# Antibody Fv variants against a Fictibacillus SCP-2 sterol transfer family protein

Target, an SCP-2 sterol transfer family protein from Fictibacillus: MNWDQWVNDIQKTEFLRPLVGNEAAKVSTEGKTICFTFTNTITGKERSILLSGHDEELRLVCTGECTLSTLIKKGKLSFTGTYREQLKLDSLLYLARSEQSRPKEMV

Starting Fv, with VH and VL each numbered sequentially: VH: QVQLVQSGAEVKKPGASVKVSCKAFGYDIEFNPIHWVRQAPGQGLEWVGWILPFIGHTRYAQKFQGRVTMTRDTSISTAYMELSRLRSDDTAVYYCARVGDITRHPYFDYWGQGTMVTVSS VL: DIQMTQSPSSVSASVGDRVTIACQASQSVGIRLNWYQQRPGKAPQLLIYKASTLQSGVPSRFSGSGSGTDFTLTINSLQPEDFATYYCQQTYFYPYTFGGGTKLEIK

All structures were computer models, and all binding effects were predicted from them rather than measured.

## VH V99E

With VH V99E, binding was predicted to be better, and this variant became the current lead. The CDR-H3 valine had made no consistent target contact, whereas glutamate lay against target Y94 and hydrogen-bonded to it, probably supplying an acceptor for the tyrosine hydroxyl. The pose also shifted: VH L52 reached Y94, and VH D28 traded a salt bridge with target R84 for a hydrogen bond to Y83.

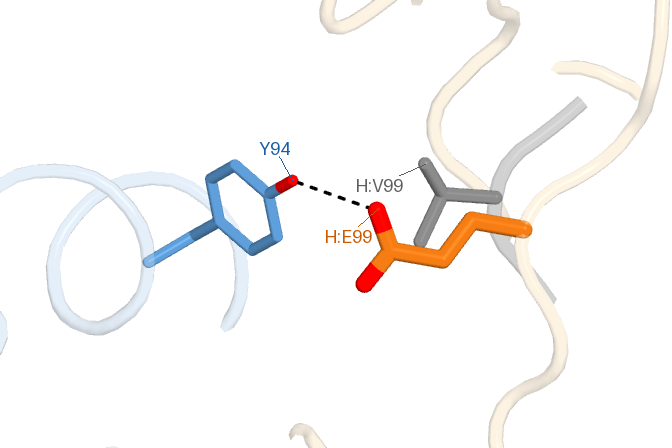
VH V99E beside target Y94, with the old side chain gray, the new one orange and the target blue. In every panel, a dashed line is a polar contact in that particular model; the discussion ignores those that don't recur across predictions.

## VH T103K

In the model, VH T103K rendered the Fv less sticky toward the target, and it was dropped. The CDR-H3 threonine had grazed target E65, and lysine only brushed E65 and C66, forming no salt bridge. VL R32 gained a hydrogen bond to the backbone of target Q100. These contacts did not explain the decline.

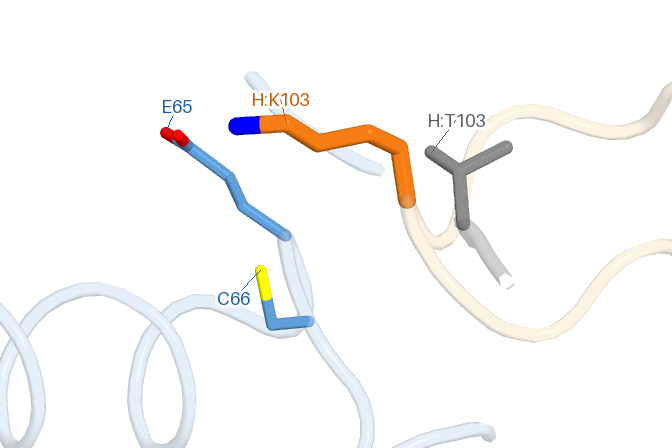
VH T103K with target E65 and C66.

## VH F31T

Predicted affinity after VH F31T stood above that of the current lead, so it was carried forward with VH V99E. The CDR-H1 phenylalanine had rested on target S69, Y83 and L87, while threonine kept only L87. A compact side chain may have fitted more comfortably against this helix, despite covering less of it.

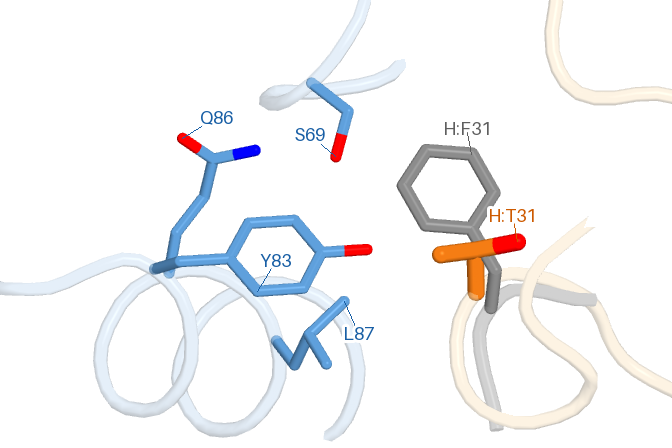
VH F31T with target S69, Y83, Q86 and L87.

## VL F93S

With VL F93S, binding was expected to be comparable, and the current lead stayed. The CDR-L3 phenylalanine had leaned on target M106, whereas serine just reached R102. That hydrophobic contact apparently contributed little.

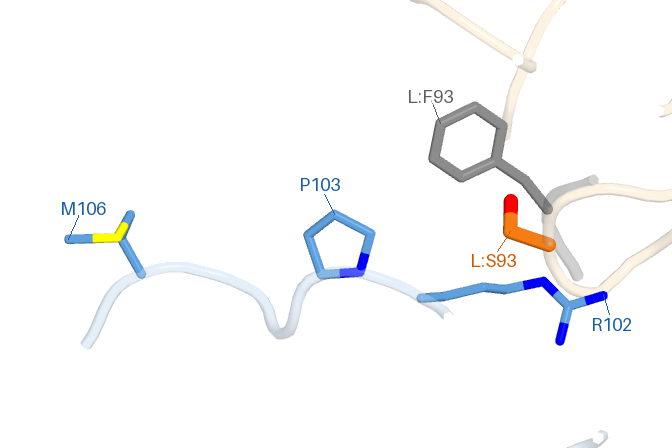
VL F93S with target R102, P103 and M106.

## VH P33I + VL Y96Q

VH P33I + VL Y96Q made the modelled Fv far less sticky and was not kept. In CDR-H1, isoleucine met target Y94 as proline had. In CDR-L3, glutamine skimmed target P103, where tyrosine had lacked a stable contact. VH L52 and VH E99 both lost their packing against target Y94, suggesting crowding around the ring, although neither substitution was tested alone.

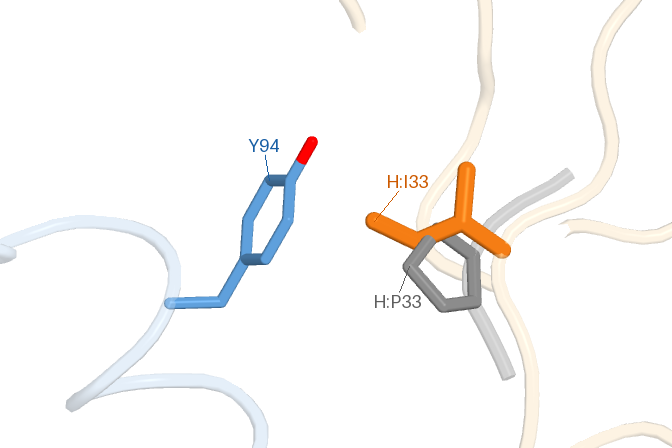
VH P33I beside target Y94.

## VH E99F

Computed affinity after VH E99F fell far below that of the current lead. Phenylalanine could not reproduce the glutamate's hydrogen bond to target Y94, and the variant had no reliable pose. Together with the valine result, this suggested that the position needed a polar partner for the tyrosine.

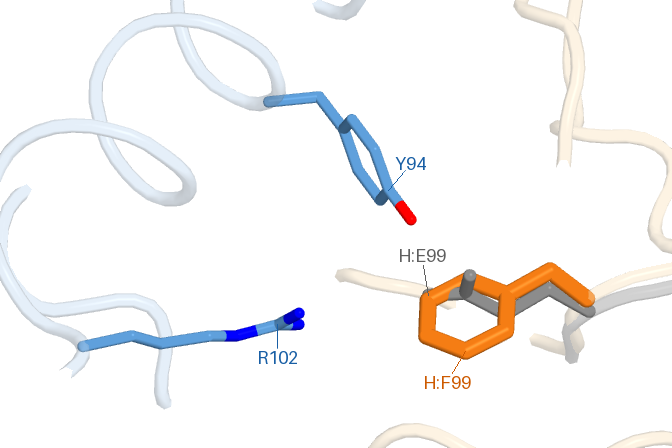
VH E99F laid onto the earlier design's pose, with target Y94 and R102.

## VH H105F

With VH H105F, predicted binding was about the same, and histidine was retained. This CDR-H3 residue had hydrogen-bonded to target E65, while phenylalanine found no lasting partner. The bond therefore seemed dispensable.

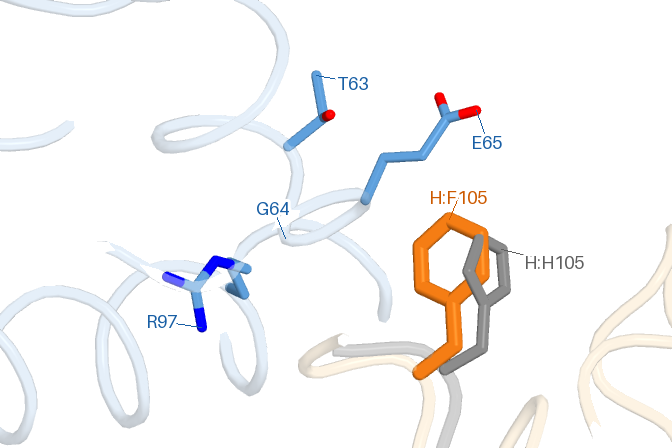
VH H105F with target T63, G64, E65 and R97.

## VH P33L + VH E99V

VH P33L + VH E99V was predicted to leave the Fv much less sticky and was set aside. The proline and glutamate had both contacted target Y94, and their replacements could not be placed with confidence. Returning to valine removed the hydrogen-bonding group, but leucine may also have contributed.

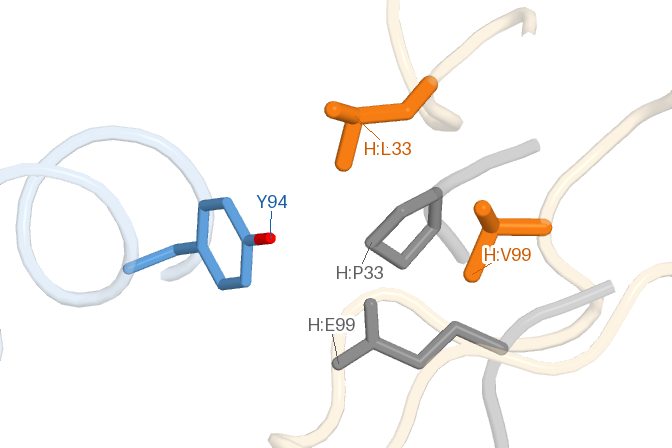
VH P33L + VH E99V around target Y94.

## VH P33L

Modelled affinity after VH P33L alone stood below that of the current lead, a smaller drop than when paired with VH E99V. Leucine still met target Y94, but VH L52 lost that contact, and VH T103 lost a hydrogen bond to the backbone of target E65. New VL contacts with target S101, P103 and K104 did not compensate. Proline's compact ring probably left more room for its neighbours.

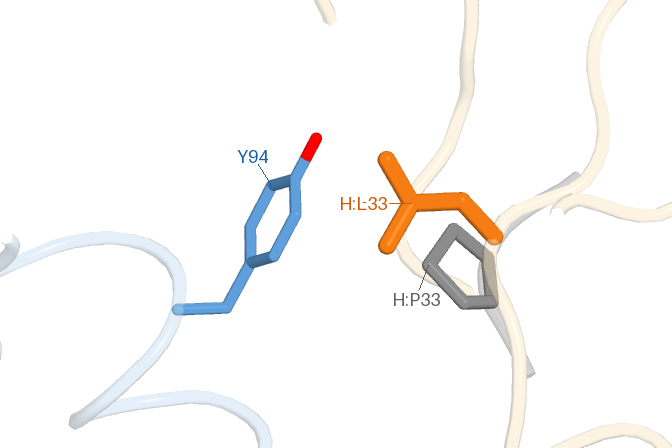
VH P33L beside target Y94.

## VH P33F + VH D101Y

With VH P33F + VH D101Y, binding was expected to be far poorer, and the pair was dropped. Proline had sat against target Y94, and the CDR-H3 aspartate had made backbone hydrogen bonds to target T67 and T70. No dependable pose emerged for the variant. The aromatic rings may have been too bulky, but their effects could not be separated.

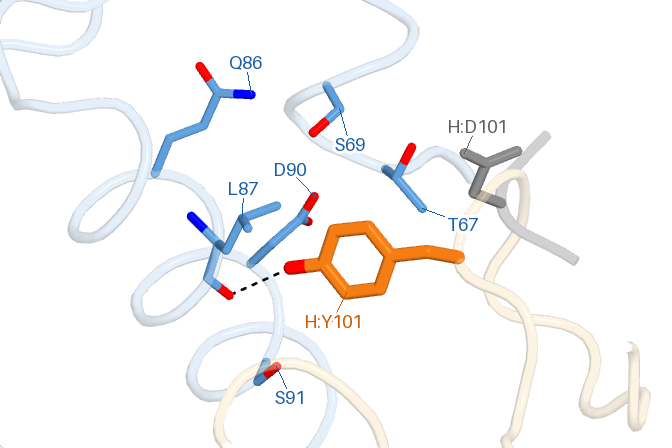
VH D101Y with target T67, S69, Q86, L87, D90 and S91.

## VH R104E

In the prediction, VH R104E rendered the Fv far less sticky, so arginine stayed. This CDR-H3 residue had lain along target G64, T67 and Y94, with a salt bridge to D90 and a hydrogen bond to the D90 backbone. Glutamate gave no trustworthy pose. Repulsion from target D90 and nearby E65 was a plausible cause.

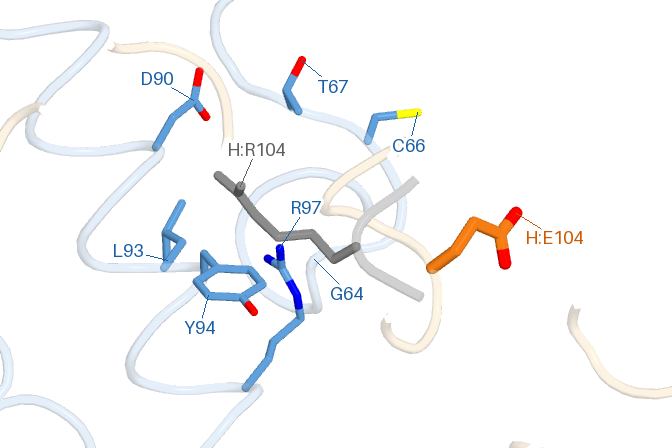
VH R104E with target G64, T67, D90 and Y94.

## VH W50F + VH I55N

Predicted affinity after VH W50F + VH I55N, both in CDR-H2, stood far below that of the current lead. Phenylalanine kept the tryptophan's contact with target Y94, while asparagine touched L19 in place of the isoleucine's S91. VH T103 lost its bond to the target E65 backbone, and VL F93 reached target R102. The smaller ring may have covered Y94 less well, but either substitution could have been responsible.

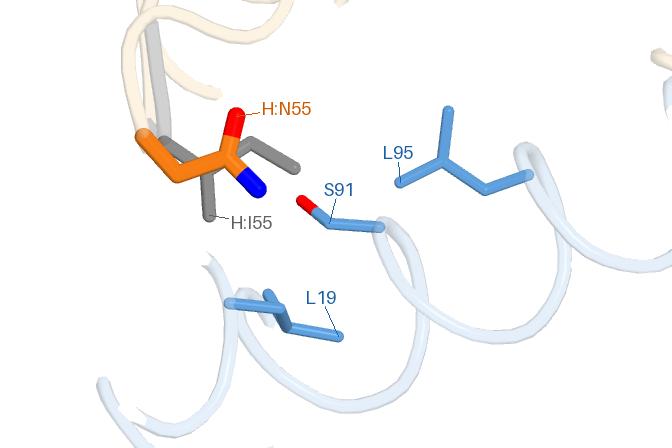
VH I55N with target L19, S91 and L95.

## VH D101G + VH R104S

With VH D101G + VH R104S, computed binding was comparable, and the current lead was unchanged. Glycine lost the backbone bonds to target T67 and T70, only grazing G64 and T67. Serine gave up the salt bridge to target D90, but in a shifted pose both it and VH T103 bonded backbone to backbone with target G64. This rearrangement may have offset the losses.

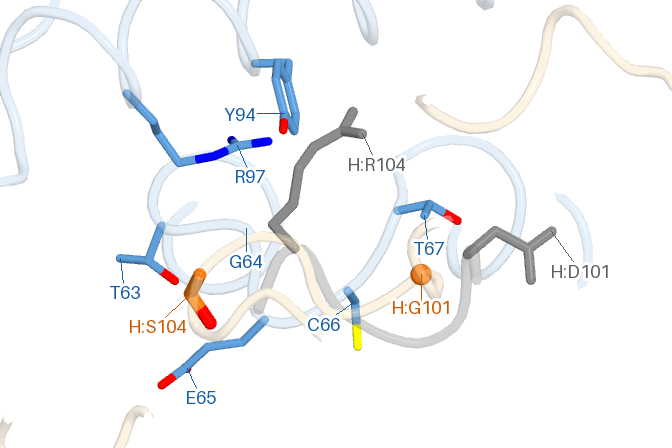
VH D101G + VH R104S with target G64, E65, T67 and Y94.

## VH T31Y + VH D101L

VH T31Y + VH D101L made the Fv much less sticky in the model and was not adopted. Tyrosine lay on target Y83 instead of the threonine's L87. Leucine rested on target T67 and kept the backbone bond there, but lost the bond to T70. Renewed bulk at VH 31, the altered CDR-H3 or both could have been the cause.

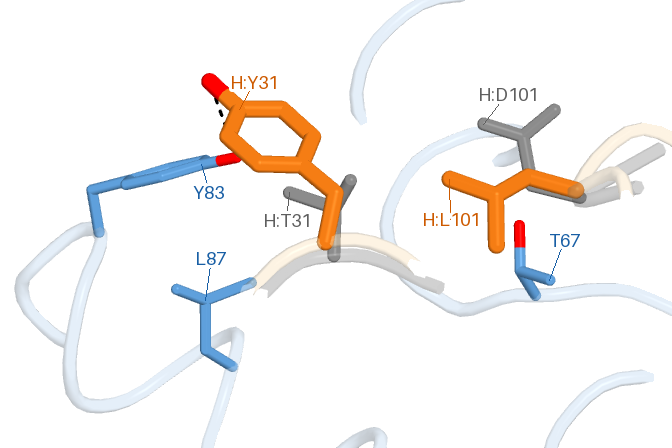
VH T31Y + VH D101L with target T67, Y83 and L87.

## VH R104F

Expected affinity after VH R104F was below that of the current lead. Phenylalanine contacted target G64 and E65 and bonded to G64 through the backbone, but lacked the arginine's links to D90. VH T103 gained contacts with target G64, Y94 and R97, while VH D101 lost its backbone bonds and VH T31 left target L87. The losses apparently outweighed the gains.

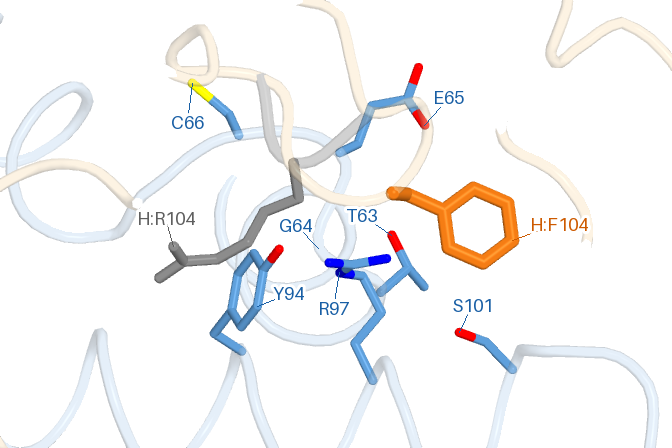
VH R104F with target G64, E65, Y94 and R97.

## VH T31L + VH H57L

With VH T31L + VH H57L, binding was predicted to be poorer, and neither was kept. VH 31 still met target L87, and VH 57, in CDR-H2, still met target L95. The unchanged partners offered no explanation.

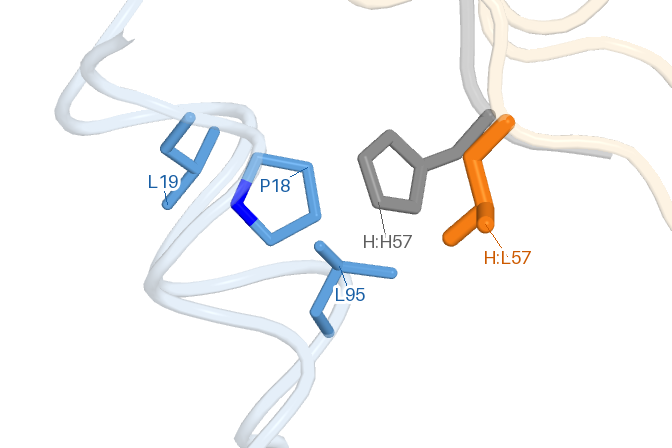
VH H57L with target P18, L19 and L95.

## VH I55S + VH T103P

VH I55S + VH T103P rendered the modelled Fv stickier, and this variant became the current lead. Serine gave up the isoleucine's contact with target S91 and only brushed L95. Proline exchanged the threonine's bond to the target E65 backbone for packing against G64 and T67.

As the pose shifted, VH W50, F54 and H57 reached target S98, L19 and F15, respectively, while VH D101 lost its backbone bonds. Broader CDR-H2 packing or a stiffer CDR-H3 may have helped, but neither substitution could be credited alone.

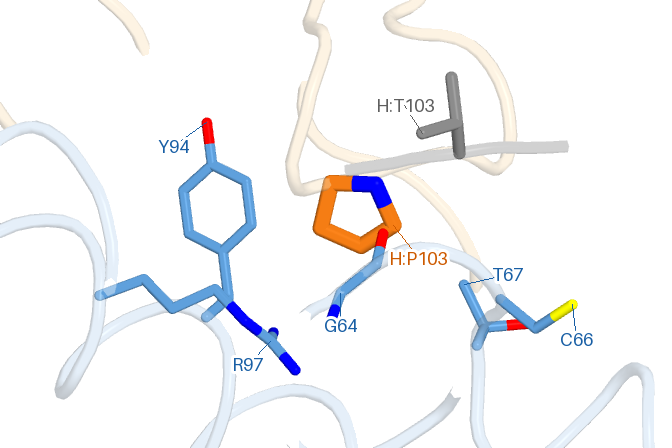
VH T103P with target G64, C66, T67, Y94 and R97, with the old binder laid onto the new pose.

## VH F31T + VH I55S + VH V99E + VH T103P

The best design overall carried these substitutions and an unchanged VL. It was predicted to bind far better than the starting Fv, with moderate confidence in the modelled interface.

Final Fv: VH: QVQLVQSGAEVKKPGASVKVSCKAFGYDIETNPIHWVRQAPGQGLEWVGWILPFSGHTRYAQKFQGRVTMTRDTSISTAYMELSRLRSDDTAVYYCAREGDIPRHPYFDYWGQGTMVTVSS VL: DIQMTQSPSSVSASVGDRVTIACQASQSVGIRLNWYQQRPGKAPQLLIYKASTLQSGVPSRFSGSGSGTDFTLTINSLQPEDFATYYCQQTYFYPYTFGGGTKLEIK

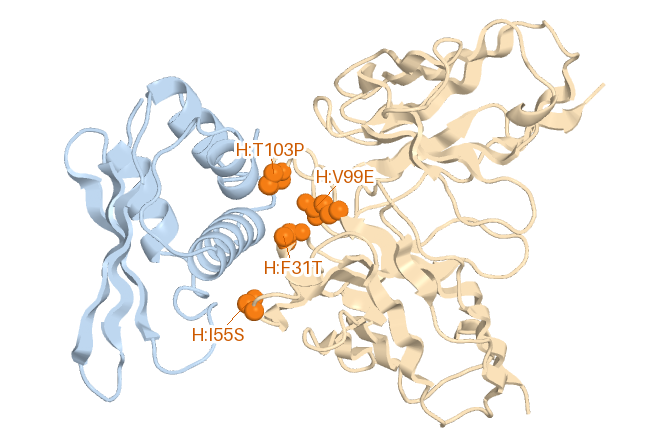
The final complex, with the target pale blue, the Fv pale orange and side chains that differ from the start as orange spheres.

The predictions favored a close fit around target Y94: a hydrogen-bonding glutamate at VH 99, a compact proline at VH 33, and hydrophobic packing from VH W50 and L52. Nearby, they preferred a small threonine at VH 31 against target L87. In the final model, acidic VH D28 and E30 engaged target Y83 and R84, while the rings of VH F54 and H57 covered target F15, L19, L87 and L95.

At the target's 64–67 loop, they favored proline at VH 103, tested only alongside serine at VH 55. Arginine suited VH 104, finally forming salt bridges with target E65 and E105, although serine was tolerated together with glycine at VH 101. VH 105 and VL 93 appeared less demanding.

The predictions argued against hydrophobic residues at VH 99, larger side chains at VH 31 or 33, lysine at VH 103, glutamate or phenylalanine at VH 104, and the pair VH W50F + VH I55N. Bulky residues at VH 101 also fared badly, though they were tried only in combinations.